# Side-chain changes in a nanobody designed against a Tannerella forsythia CRISPR-associated protein

A small alanine at the end of a helix marked the centre of the modelled binding site on the target, a CRISPR-associated protein from Tannerella forsythia. All structures and effects on binding described here were computed, and none was tested experimentally.

Target sequence: MLINLSNHPFPEWSERQKKEAWRLFGEVEDWHFPPIDPESTASEIEKLAEDYFQKLAVRIASIPDVAIHLMGEMTFSFALLKKLQESKIDCYASTANRNVNILASGEKVVRFDFVKFRKYG

Starting nanobody: QVQLVESGGGLVQPGGSLRLSCVASGFIYSPDTLLVLGWFRQAPGKEREGLSLIWINLGGRTSYSDSVKGRFTISRDNAKNTVYLQMNSLKPEDTAVYYCVAIKTRGSTRRVYWGQGTQVTVSS

Residues were numbered sequentially along each chain, without an antibody scheme. In the starting model, nanobody F40, L53, I103 and R110 surrounded that alanine, target A61. Each variant was built on and compared with the working design, meaning the best so far.

## 1. W55F/G60D/R110A

In CDR2, W55 lay against target F53 and A57 and hydrogen-bonded to S87, while nanobody G60 had no steady contact. In CDR3, R110 bonded to the backbone of target I60 and A61. There was reason to expect much weaker binding from these changes. No reliable complex emerged, possibly because phenylalanine and alanine lack side-chain hydrogen-bond donors.

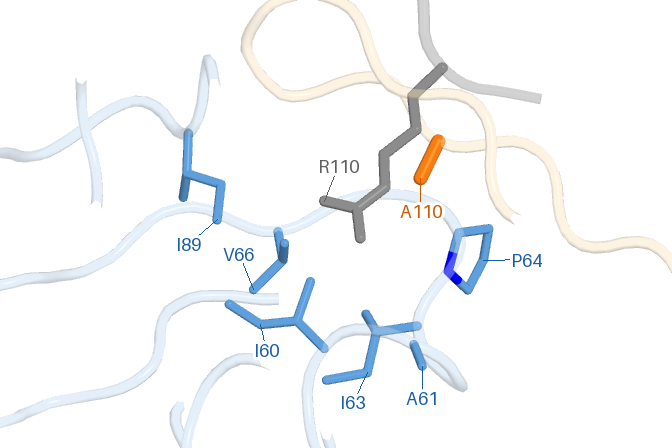
R110A near target I60, A61 and P64, with the old side chain gray, the new one orange and the target blue. These views use one predicted model apiece and draw its polar contacts as dashes; the text counts only contacts that most of the models share.

## 2. W55Y/R61K/R111E

Alongside W55, CDR2 residue R61 touched target F53 and formed a salt bridge with E50; R111 in CDR3 had no steady partner. Scoring the variant suggested far poorer binding. Its placement was uncertain, hinting that an aromatic ring at 55 and a positive charge at 61 were not sufficient.

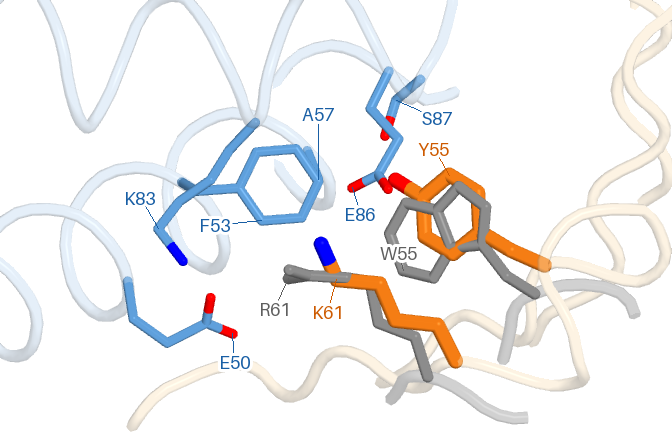
R61K and W55Y near target E50, F53, A57 and S87.

## 3. G107N/T109R/R110N

Of these CDR3 residues, only R110 had engaged the target, at I60, A61 and P64. Predicted binding improved, and the variant became the working design.

N110 hydrogen-bonded to the backbone of target I60, A61 and I63, and its own backbone bonded to that of P64. R109 formed a salt bridge with target D65, while N107 grazed target K88 and D90. The unchanged S108 gained bonds to the target backbone at V66, K88 and D90, although W55 lost its bond to target S87. A short amide plausibly suited the exposed backbone at the helix end, but this variant isolated no single change.

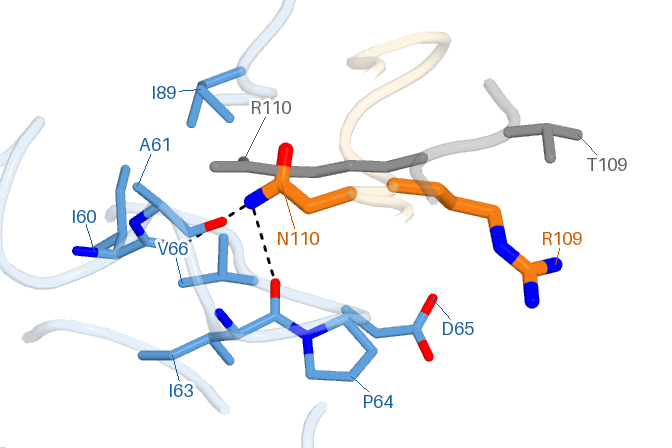
R110N and T109R near target I60, A61, I63, P64 and D65.

## 4. S30P

S30 in CDR1 had no steady contact with the target. There was reason to expect that proline here would greatly weaken binding. No dependable pose was found, and direct contacts offered no explanation; proline's constrained backbone may have distorted the loop.

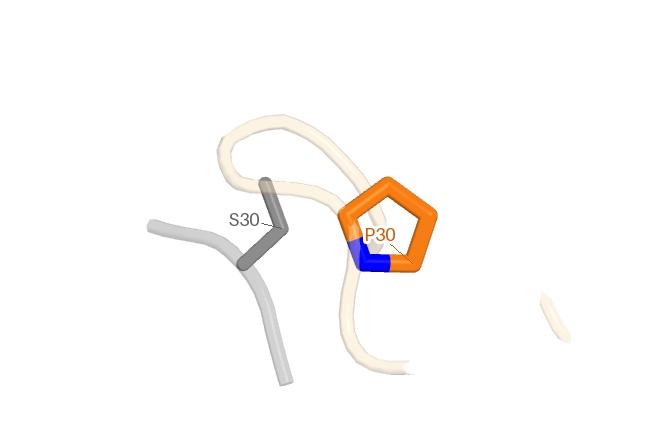
S30P, with no target residue close enough to be drawn.

## 5. N57Q/R61Y/N110R

N57 in CDR2 lacked a steady partner, R61 paired with target E50, and N110 held the helix end. Scoring pointed to much poorer binding.

Q57 remained unengaged, and Y61 replaced the salt bridge with a hydrogen bond. R110 bonded to target I63 and P64 but not I60 or A61, while S108 exchanged its bonds to the target backbone for one to the D90 side chain. These losses probably outweighed the bonds regained by W55 and K69 with target S87 and Q54.

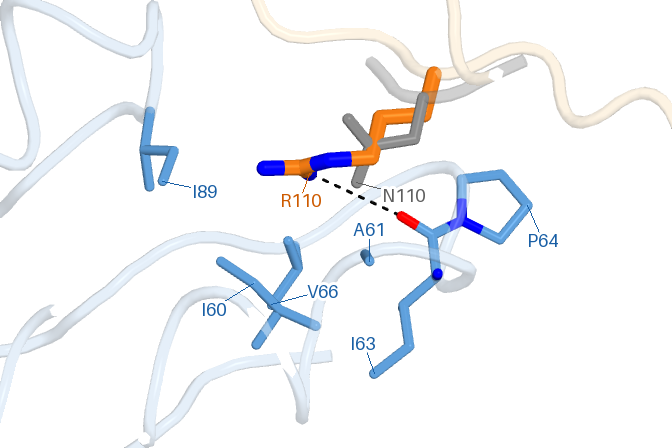
N110R near target I60, A61, I63 and P64.

## 6. R61S/T62V/S108R

R61 supplied the salt bridge to target E50, neighbouring T62 brushed target Q54, and S108 bonded to target V66, K88 and D90. Predicted binding suffered severely. The complex could not be modelled reliably, perhaps because serine could not replace the bridge and arginine crowded the close approach of CDR3.

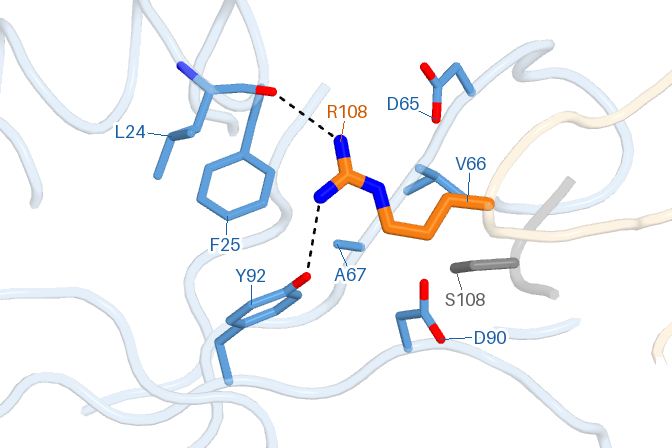
S108R near target D65, V66, A67 and D90.

## 7. P31T/T105P/R109L

P31 in CDR1 grazed target K88, against which CDR3 residue T105 rested, and R109 paired with target D65. There were grounds to expect far weaker binding. No convincing pose resulted. Removing one proline and introducing another could have reshaped both loops, and leucine offered no charge for the aspartate.

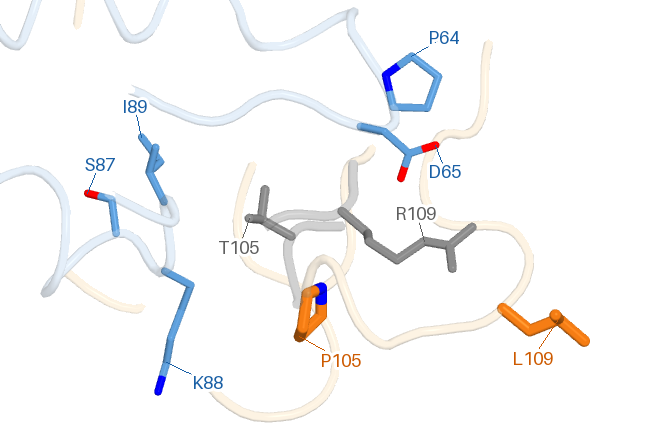
T105P and R109L near target P64, D65 and K88.

## 8. L53I/L58H/R61H

In CDR2, L53 covered target A57, V58 and A61, L58 skimmed target E86 and S87, and R61 reached target E50. Scoring suggested much poorer binding, with no trustworthy placement. Isoleucine, branched nearer the backbone, may have fitted the helix badly, and the shorter, mostly neutral histidine was an unlikely substitute for arginine.

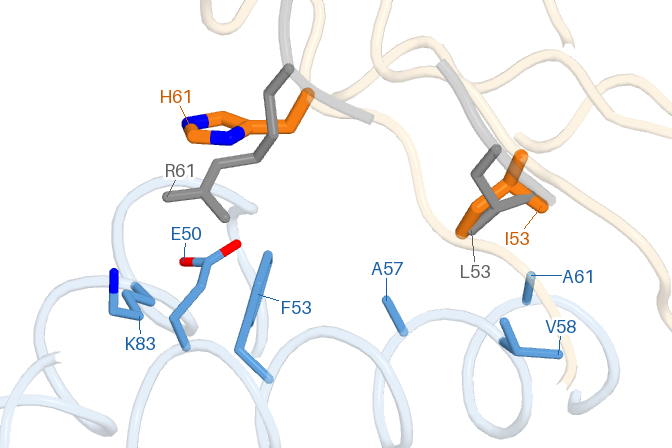
L53I and R61H near target E50, F53, A57, V58 and A61.

## 9. V36T/N110R/R111E

Neither V36 in CDR1 nor R111 contacted the target steadily, whereas N110 bonded around the helix end. Modelled binding improved, and all three changes entered the working design.

T36 and E111 made no steady contacts either. R110 lay against target I63 and P64, keeping only the backbone bond to P64. S108 traded its earlier backbone bonds for a side-chain bond to the backbone of target K88. In the framework, K69 regained target Q54, while D66 approached the like-charged target D51. These contacts did not account for the gain.

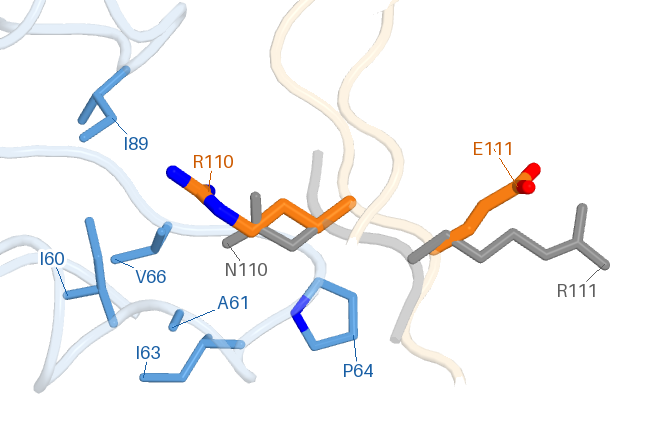
N110R and R111E near target I63 and P64.

## 10. R110N

R110 rested on target I63 and P64, hydrogen-bonding only through its backbone. There was reason to expect stronger binding with asparagine, and this change was carried forward.

N110 recovered the bonds to the backbone of target I60, A61 and I63, and S108 recovered its earlier bonds to target V66, K88 and D90. This single change isolated the advantage of asparagine, which probably let the loop settle closer. It also implied that the preceding gain came from V36T, R111E or both.

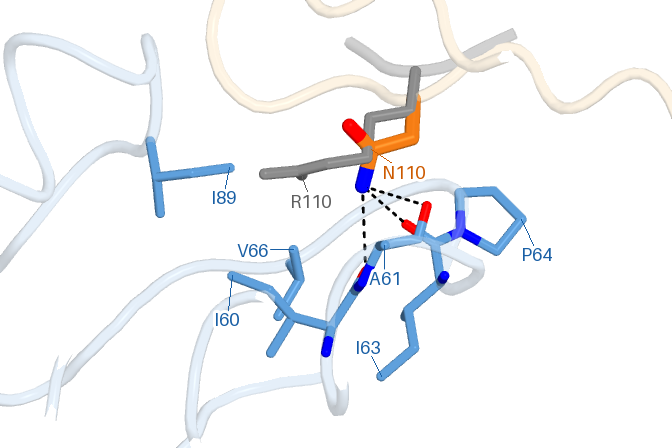
R110N near target I60, A61, I63 and P64.

## 11. N110Y

N110 again bonded to the target backbone between I60 and P64. Scoring the tyrosine variant suggested far poorer binding. No reliable arrangement was found; the bulky ring presumably could neither fit this space nor reproduce the amide's bonds.

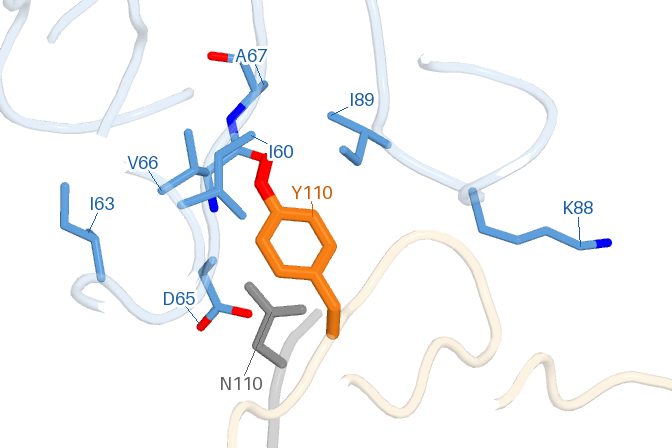
N110Y near target I60, I63, V66 and I89.

## 12. L58H/I103F/R109A

I103 in CDR3 sat against target A61. L58 lightly touched target E86 and S87, and R109 by now only brushed target P64 and D65. Computed binding suffered greatly, and the pose was unresolved. Phenylalanine may have overfilled the space beside the alanine, although the other changes could have contributed.

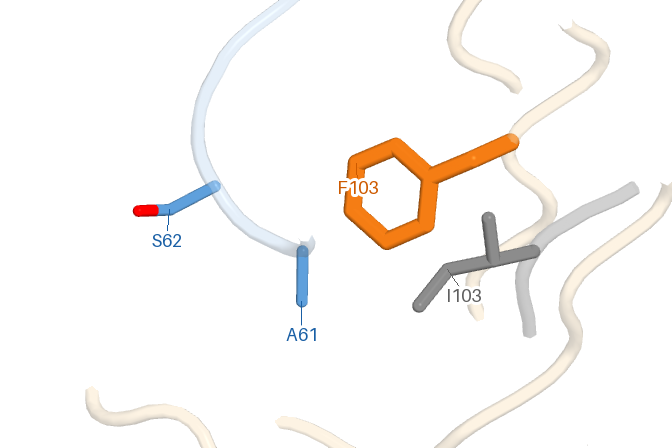
I103F near target A61 and S62.

## 13. R61N/S108I/V112M

R61 paired with target E50, S108 bonded to target V66, K88 and D90, and V112 in CDR3 leaned on target S62. Much weaker binding was to be expected from these changes. The model gave no dependable complex, plausibly reflecting the loss of both the arginine's charge and the serine's hydroxyl.

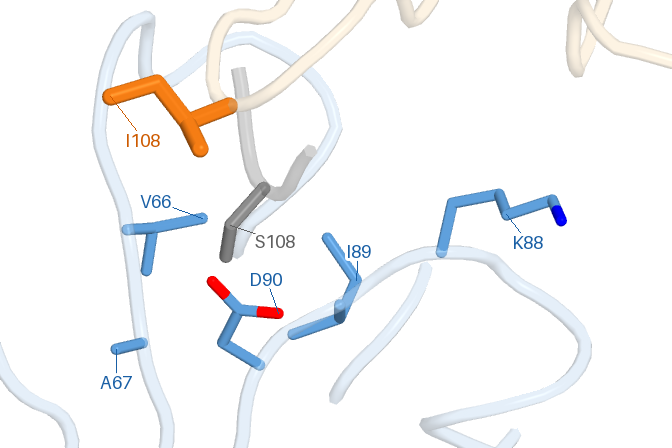
S108I, laid onto the earlier design's pose, near target V66, K88 and D90.

## 14. Y29V/W55F/I56P

W55 covered target F53 and A57, while Y29 in CDR1 and I56 in CDR2 lacked steady contacts. Scoring indicated far poorer binding, and the nanobody found no settled position. Proline might have disturbed the CDR2 backbone just where the smaller ring offered less surface to the helix.

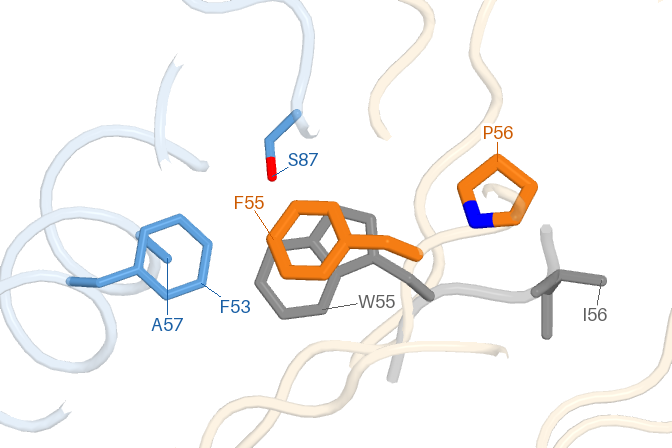
W55F and I56P near target F53, A57 and S87.

## 15. T105D/S108E/N110I

T105 rested on target K88, while S108 and N110 tied CDR3 to the target backbone. Predicted binding suffered heavily, leaving no credible pose. Isoleucine's side chain could not donate hydrogen bonds, and glutamate may have been repelled by target D90.

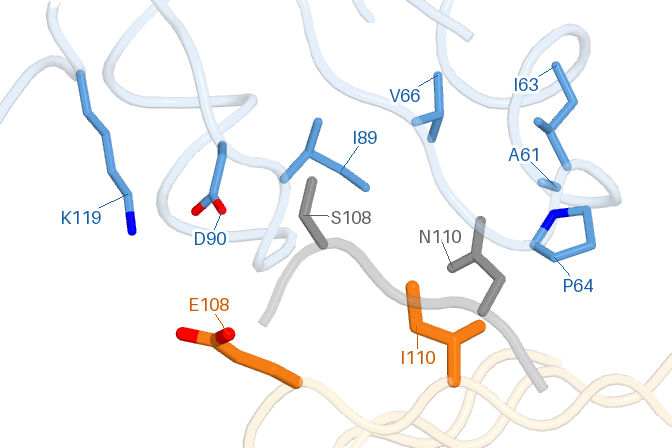
N110I and S108E, laid onto the earlier design's pose, near target A61, P64, V66 and D90.

## The final design and the preferences of the site

Variant 10 was the best overall, carrying V36T/G107N/T109R/R110N/R111E relative to the start. Its interface was modelled with confidence, and its predicted binding was far better than the starting nanobody's.

Final nanobody: QVQLVESGGGLVQPGGSLRLSCVASGFIYSPDTLLTLGWFRQAPGKEREGLSLIWINLGGRTSYSDSVKGRFTISRDNAKNTVYLQMNSLKPEDTAVYYCVAIKTRNSRNEVYWGQGTQVTVSS

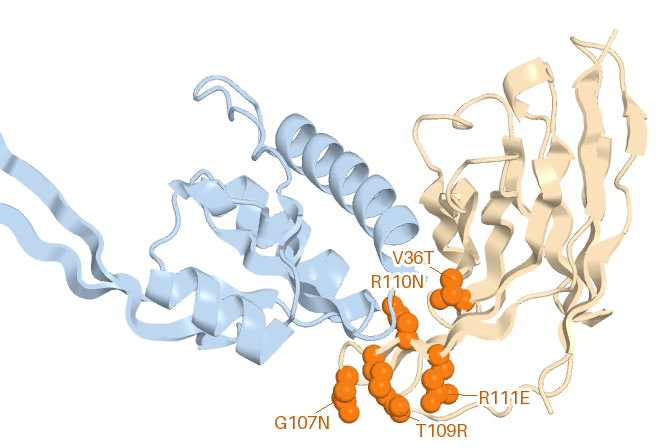
The final complex, with the target pale blue, the nanobody pale orange and side chains differing from the start as orange spheres.

The predictions favoured small polar side chains facing the target's exposed backbone: asparagine at nanobody position 110, the best-supported preference, and serine at 108. Hydrophobic L53, W55, F40 and I103 covered the target helix, with R61 providing a positive partner for target E50. Nanobody V112 and W114 met target S62, while L34 and T105 met target K88. The T36/E111 pair helped without steady contact.

The predictions disfavoured proline at nanobody position 30 and, relative to asparagine, tyrosine or arginine at 110. Replacing W55 or R61, enlarging S108, or introducing proline at 56 or 105 also appeared best avoided, although these changes were only examined in combination with others.